Side-chain swaps in an antibody Fv against Type I restriction enzyme M protein

Target, Type I restriction enzyme M protein: MKARFTTEQPAVSWQPLDNGKVDVTICLNGQEVTEEITQTVEKEQEVTHTETYWEYDFHQFREKAENISQDKVLSKPENYLDYEPVPEKTLEQTVAEQNEQIRMLTECLMEMSEAVYE

Starting Fv: VH: QVQLQESGPGLVKPSETLSLTCTVSGGSVSDDAWSWIRQPPGKGLEWIGYIDPKGIKNYNPSLKSRVTISVDTAKNQFSLNLNSVTAADTAVYYCARIGYHPQFVPPYSQWFDVWGQGTPVTVSS VL: DIVMTQSPLSLPVTPGEPASMSCRSSQSEKDKDYNGLPDWYLQKPGQSPQLLIYLITKQASGVSDRFSGSGSGTNFTLKISRVEAEDVGVYYCMQAVRGISTFGPGTKVDIK

Predicted complex (target, then binder):
Amino acid sequence: MKARFTTEQPAVSWQPLDNGKVDVTICLNGQEVTEEITQTVEKEQEVTHTETYWEYDFHQFREKAENISQDKVLSKPENYLDYEPVPEKTLEQTVAEQNEQIRMLTECLMEMSEAVYE
Amino acid sequence: QVQLQESGPGLVKPSETLSLTCTVSGGSVSDDAWSWIRQPPGKGLEWIGYIDPKGIKNYNPSLKSRVTISVDTAKNQFSLNLNSVTAADTAVYYCARIGYHPQFVPPYSQWFDVWGQGTPVTVSS
Amino acid sequence: DIVMTQSPLSLPVTPGEPASMSCRSSQSEKDKDYNGLPDWYLQKPGQSPQLLIYLITKQASGVSDRFSGSGSGTNFTLKISRVEAEDVGVYYCMQAVRGISTFGPGTKVDIK
């Protein structure tokens, strides 16, 4: 996706939020672009002029801070131009994962019990 | 906090001009960009146009030949004139404030962060 | 000229469950690699539209973080992490390109 800005942008903008999430903006392969703009002004007259913008390959996303590394984003931002945030789990999915963790811990405890009494 | 209120006649005859006014309170009409949006009965939203603080305007191409949006700083209002109306122009008309972010180019990024309550307009004999 | 589509047009939901809806822009060959930055609006029954999300991901003032926006290119998604009864209404996406704003047709969200 391409986006246009009034000024040059950093390759990565990393903005932590109050809720344990981070807003990440990626701007790569920047170039100045010139566009002919026709605008309507007073008395419905049209005026044409040129505007210059900074255009980037652009991606913006919000992610949980625990699911993403700032260092990795800064080192290889090109890998994040199509990044999709990790989906939030439903209550049902969370319960299923907790039940599996309980099962795995129970098996581990049984194996440890066998080793200790041997 | 900025508040917006539409006003104008609720009934307009075909071929006449629809004239609506939006009164801005809690702010100055010269400080922001403003837009008109309409919604025909049982249908979706249709953007009409905007005016910015410099007097620069853009209109929906399907309406452009009939639309004028203007500002009255003395009354702290902006207005919509839609010429040569037909039954197809029957709708609820909303005024709205356009938000601003200095990094983004307005022709490619617009959002309506404050809305009026809407005023119904019927075009009928 | 841009055509915006939304899917689904009708979305029955159950309170407490997540919901998701999408928005797609159709552009001419001239504009195919360039997009606006979409917004999302909720119009509750009998009310004016209200801004939920702007600039793809940003929450409007006072909007719950249950609402999240995402996407890129021509495909954008609005998600509600846990639906509440007050979320009923029609959800519109919108984007501006070359000074022309275009709304999608709306996704009507109703309780099952």

Nothing here was measured; all structures and binding effects are computed predictions.

Start with LC G36→L + T57→H + K58→Y. (HC and LC mark the binder's heavy and light chains, each numbered sequentially; unmarked contact partners belong to the target.) LC T57 hydrogen-bonds to Q60 and rests against Q60 and F61, while LC G36 grazes M1 and LC K58 grazes D23 and R62. The predicted verdict is a severely impaired binder. No reliable pose emerges, perhaps because three larger side chains crowd the light-chain loops.

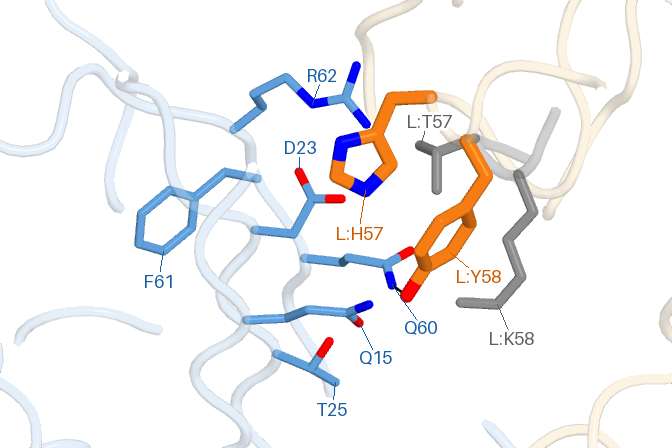
LC T57→H + K58→Y near target Q15, D23, Q60, F61 and R62, with old side chains gray, new ones orange and target residues blue. Dashes in these pictures mark polar contacts in a single prediction; the text goes by what most predictions agree on, which may be fewer bonds.

Next is HC Y59→W + V105→S with LC G36→M. HC Y59 hydrogen-bonds to E44, HC V105 nestles among R4, F5, T6 and Y53, and LC G36 skims M1. In the model, this appears to compromise binding badly. The complex cannot be placed with confidence. Tryptophan lacks tyrosine's hydroxyl and serine offers little nonpolar surface, so either could contribute.

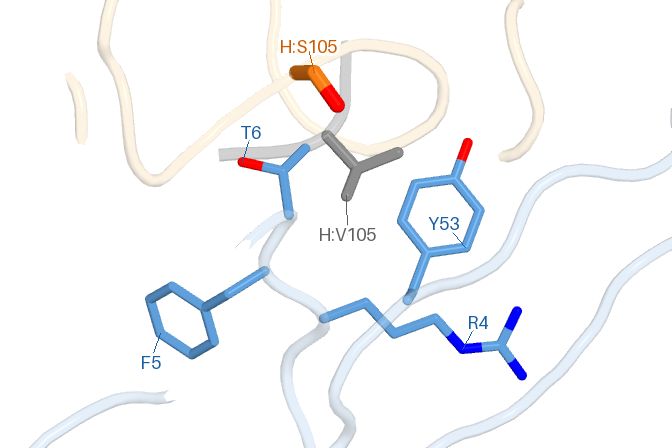
HC V105→S beside target R4, F5, T6 and Y53.

In HC I56→S with LC Y34→Q, the outgoing isoleucine leans on Q39 and the tyrosine lies along K2, A3 and R4. The pair appears highly detrimental to predicted binding. The pose becomes uncertain, plausibly because both swaps trade packing surface for polar groups.

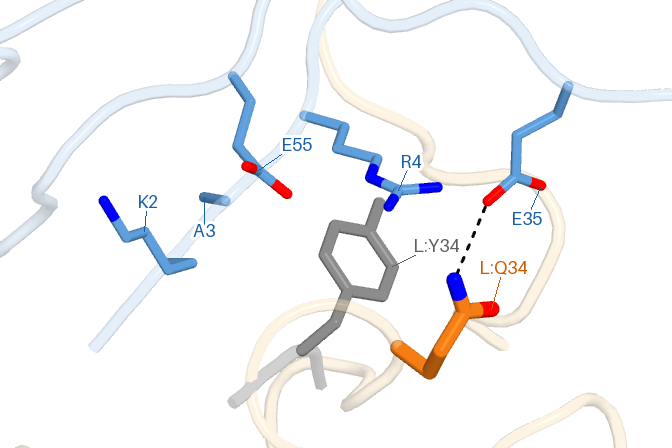
LC Y34→Q near target K2, A3 and R4.

HC G55→L + Y108→R replaces a glycine that brushes T40, V41 and E42, and a tyrosine that lies against and hydrogen-bonds to both R4 and E35. Predicted engagement of the target wanes sharply, leaving no dependable pose. Arginine might suit E35, but it would also put a positive charge beside R4.

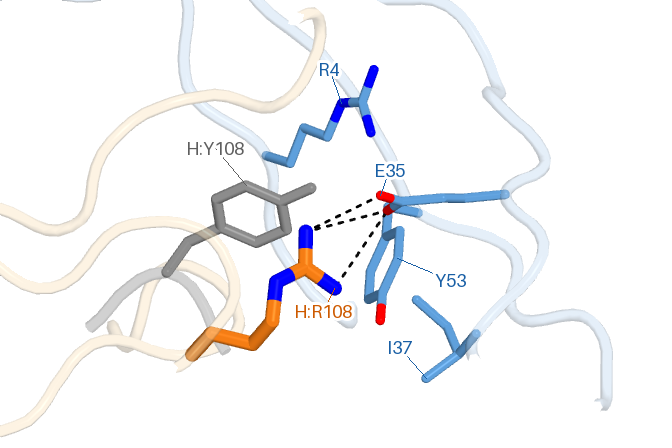
HC Y108→R beside target R4, E35 and Y53.

HC G55→H + N58→Q revisits that glycine, along with an asparagine that only just reaches T38. Introduce these and you get a predicted improvement in binding. HC H55 meets E42 and hydrogen-bonds to it, and HC Q58 bonds to the T38 backbone. Longer polar side chains seem able to bridge gaps along this strand. This becomes the baseline.

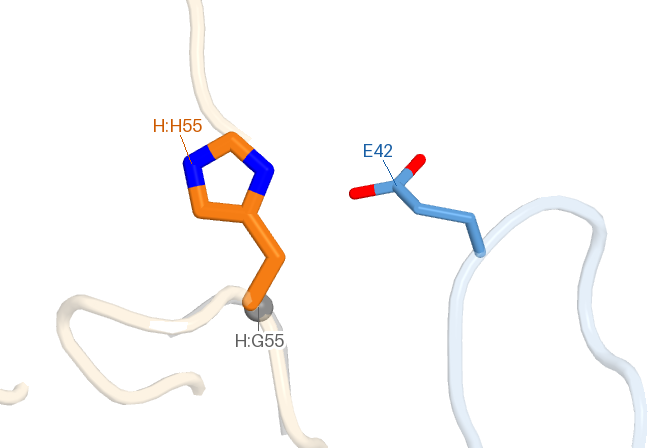
HC G55→H beside target E42.

Now take HC I56→T + K57→L with LC R98→F. HC I56 touches Q39, HC K57 pairs backbone to backbone with T40 and forms a salt bridge with E44, and LC R98 forms one with E35. Under these swaps, modelled binding is far worse. No convincing pose remains, probably because neutral replacements cannot pair with the glutamates.

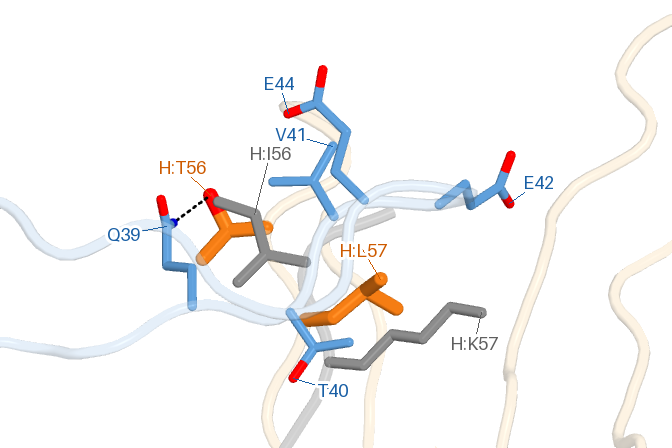
HC I56→T + K57→L near target Q39, T40 and E44.

HC Y59→S + P102→S comes with LC I56→S. HC Y59 contacts T40 and hydrogen-bonds to E44, the HC P102 backbone bonds to T6, and LC I56 sits against M1 and F58. The computed verdict is a greatly weakened binder, with no trustworthy placement. The serines shed packing surface, and losing proline may loosen CDR-H3.

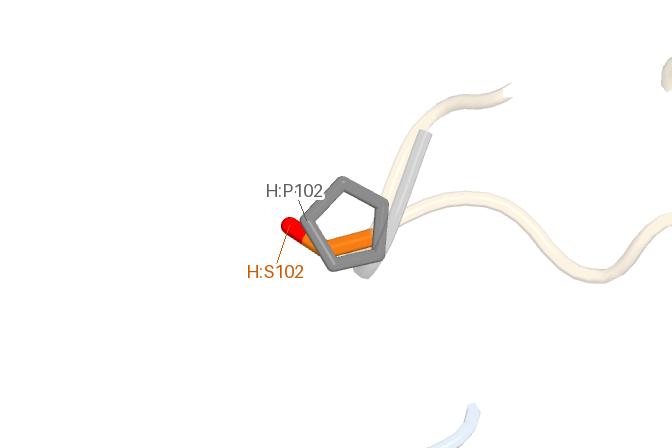
HC P102→S, with no target residue close enough to be drawn.

LC Y34→H + G36→E + I56→Y alters the residues that meet R4, lightly touch M1, and cover M1 and F58, respectively. The prediction is that this seriously compromises binding. LC Y56 picks up hydrogen bonds to H59 and the Q60 backbone, but LC H34 makes only glancing contact and LC E36 finds no steady partner. HC H55, Q58 and Y108 lose interactions too, suggesting that the local gain comes with a poorer overall fit.

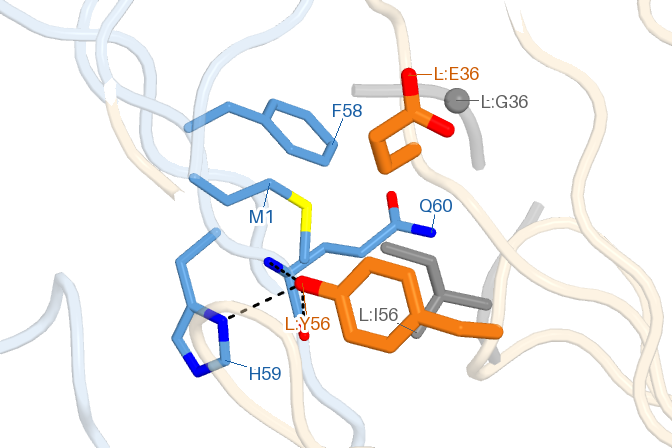
LC G36→E + I56→Y near target M1, F58, H59 and Q60.

Consider HC Q103→R with LC G36→A. The glutamine pairs with T6 through their backbones, and the glycine is again just brushing M1. The combination appears very harmful to computed binding. The pose is unresolved, and the old contacts do not explain why. Every design replacing LC G36 has done badly, so its backbone may need glycine, though it was never swapped alone.

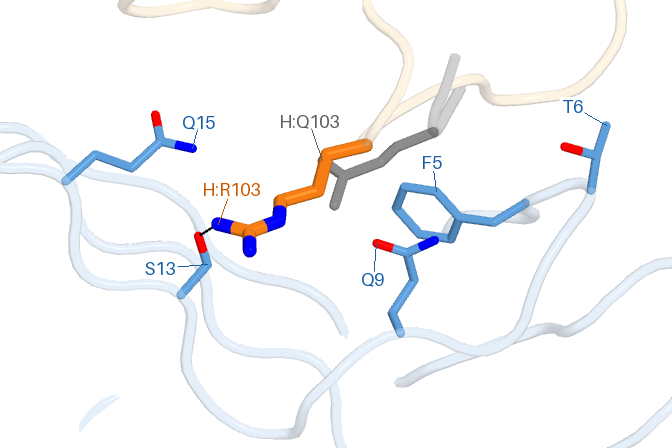
HC Q103→R near target F5, T6 and Q9.

HC P107→L with LC N35→S changes residues resting on I37 and M1, respectively. Modelled engagement intensifies. HC L107 keeps the I37 contact, LC S35 only grazes M1 and K2, and LC Q59 gains a hydrogen bond to R62. Leucine is a natural partner for isoleucine, although the credit cannot be divided. Both swaps enter the baseline.

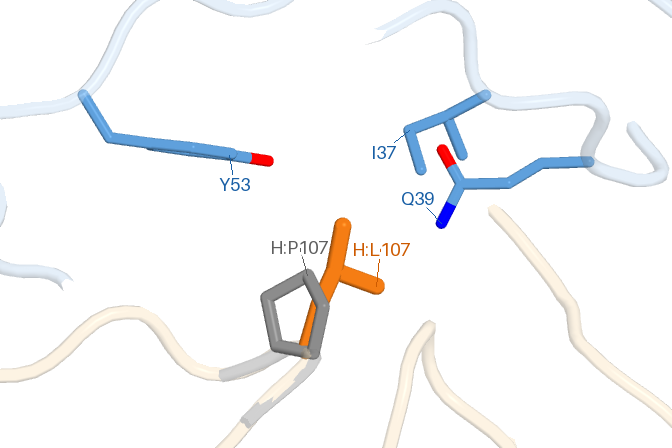
HC P107→L beside target I37, Q39 and Y53.

HC V105→A with LC R98→N shortens the valine among R4, F5, T6 and Y53 and the arginine paired with E35. Make these swaps and predicted binding declines. HC A105 retains R4 and Y53 and gains a backbone bond to R4, but lets go of F5 and T6, while LC N98 has no salt bridge. Lost packing and lost charge are both plausible causes.

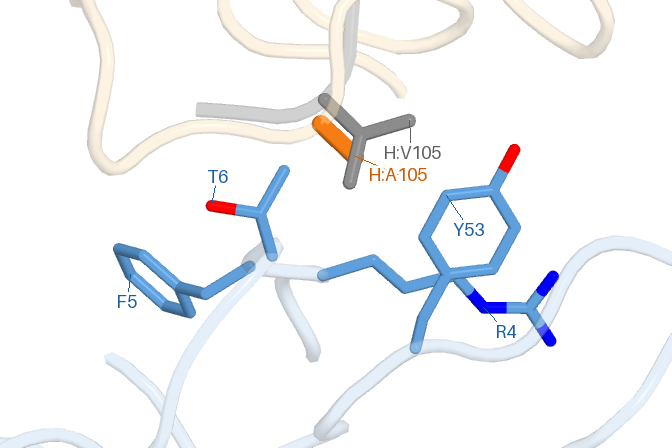
HC V105→A among target R4, F5, T6 and Y53.

Then comes HC H55→G + H101→D with LC Y34→F. In this baseline HC H55 merely skims T40 and V41, HC H101 has no steady partner, and LC Y34 touches K2 and R4. Under this set, computed binding is worse. LC F34 keeps only R4, LC L55 loses its backbone bond to Q60, and LC K58 loses a salt bridge with D23. The heavy-chain swaps change no contacts of their own, so a shifted light chain may be responsible.

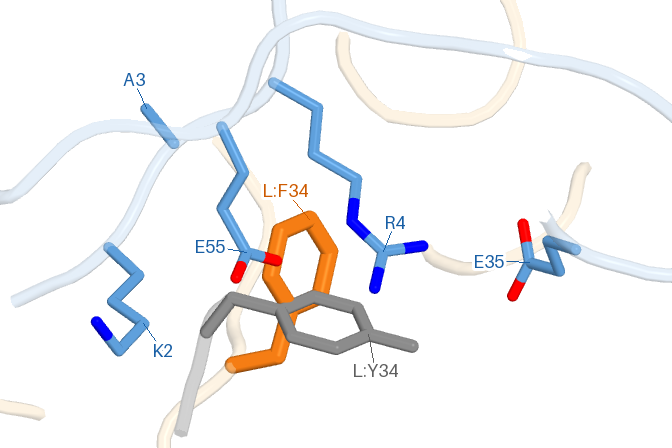
LC Y34→F near target K2, A3 and R4.

HC H101→D + Q110→R comes with LC S35→N, a reversion. Neither heavy-chain residue holds the target steadily, and the serine skirts M1 and K2. The predicted verdict is an improved binder. The new residues touch no more than the old, but HC Q103 and V105 gain backbone bonds to T6 and R4, and HC F104 reaches F58, while HC Q58 loses its T38 bond. CDR-H3 may be settling differently, an indirect effect. All three swaps carry forward.

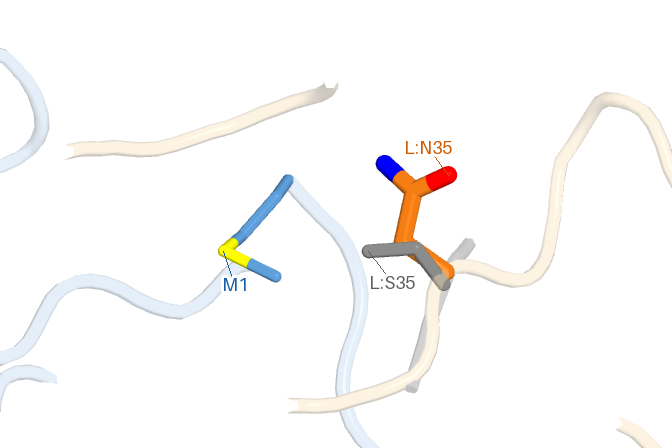
LC S35→N near target M1.

In HC I56→L with LC L55→R + T57→L, HC I56 rests on Q39, the LC L55 backbone bonds to Q60, and LC T57 bonds to Q60 and touches F61. By the model, this appears to boost binding. HC L56 keeps Q39, and LC R55 loses the Q60 bond. LC L57 lies against Q60 and F61 and makes a backbone bond to R62, while LC K58 gains a hydrogen bond to Q15. Leucine may suit the surface beside F61 better than threonine or the histidine tried earlier. This is the new baseline.

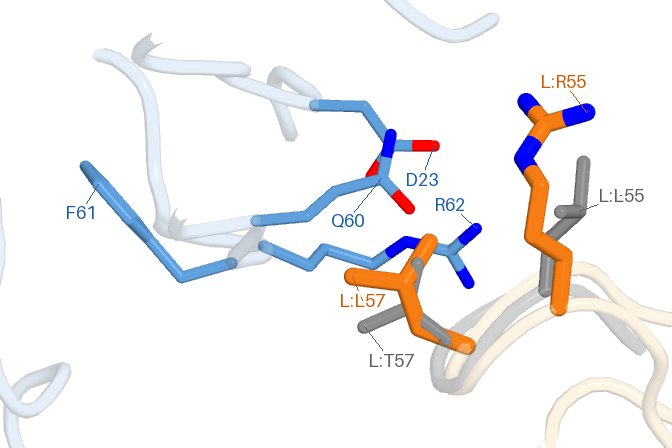
LC L55→R + T57→L near target D23, Q60, F61 and R62.

LC N35→S + R55→F + I56→L changes an asparagine against K2 and R4, an arginine grazing Q60 and an isoleucine on F58. The set appears detrimental to predicted binding. LC S35 gains a backbone bond to K2 and LC F55 finds F5, but LC L56 and HC F104 both leave F58, and the HC V105 bond to R4 and LC K58 bond to Q15 vanish. Uncovering F58 may be the cost, since serine at LC 35 was tolerated earlier.

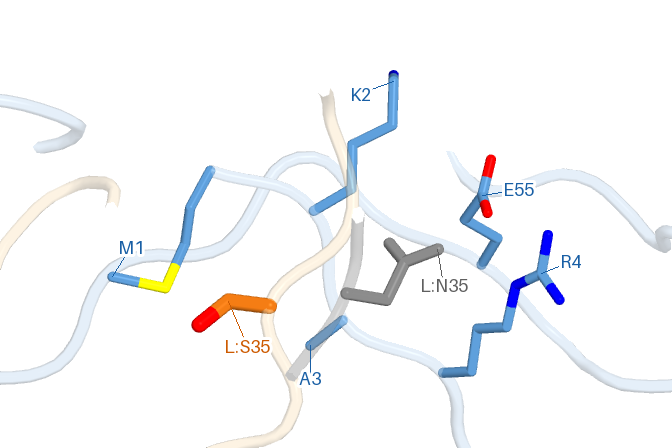
LC N35→S near target M1, K2 and R4.

HC Y59→F + Y108→T removes the tyrosines that hydrogen-bond to E44 and to R4 and E35. Computed engagement wanes. HC F59 touches T40 instead, and HC T108 has no lasting contact. LC Y34 picks up a bond to E35, apparently too little to make up for the tyrosines.

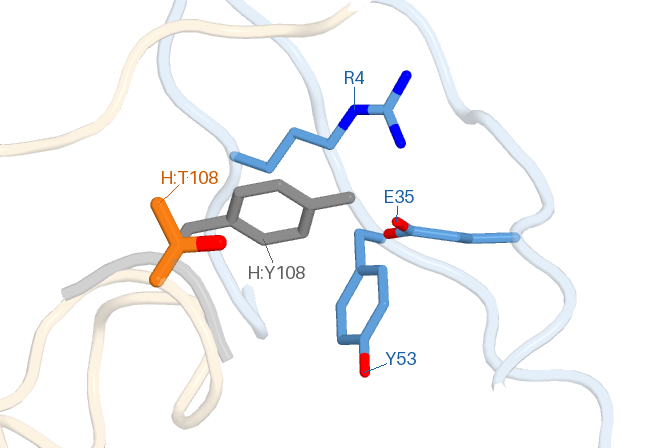
HC Y108→T near target R4, E35 and Y53.

The best design overall is therefore the baseline carrying HC G55→H + I56→L + N58→Q + H101→D + P107→L + Q110→R and LC L55→R + T57→L. It has a confidently modelled interface and is predicted to bind far better than the start.

Its sequence: VH: QVQLQESGPGLVKPSETLSLTCTVSGGSVSDDAWSWIRQPPGKGLEWIGYIDPKHLKQYNPSLKSRVTISVDTAKNQFSLNLNSVTAADTAVYYCARIGYDPQFVPLYSRWFDVWGQGTPVTVSS VL: DIVMTQSPLSLPVTPGEPASMSCRSSQSEKDKDYNGLPDWYLQKPGQSPQLLIYRILKQASGVSDRFSGSGSGTNFTLKISRVEAEDVGVYYCMQAVRGISTFGPGTKVDIK

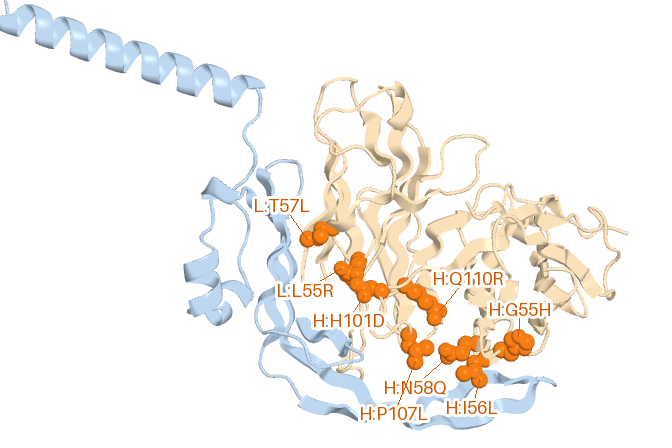
The whole final complex, with the target pale blue, the binder pale orange and side chains that differ from the start as orange spheres.

The predictions favor a binder that pairs its backbone with the target's strands and adjoining loop: HC K57 with T40, and HC Q103 and V105 with T6 and R4. The target's glutamates are best met by positive charges, with HC K57 at E44, HC K64 at E46, and LC R98 at E35. Tyrosines, offering both a ring and a hydroxyl, are favored at HC 59 for E44 and HC 108 for R4 and E35.

Nonpolar side chains suit the rest: HC F104 and V105 around F5, HC L107 on I37, HC L56 on Q39, LC I56 on F58 and LC L57 on F61. The predictions argue against replacing such packing residues with small or polar ones, neutralizing the salt bridges, or swapping LC G36 or Y34. Since every design combined swaps, these preferences are inferences rather than isolated effects.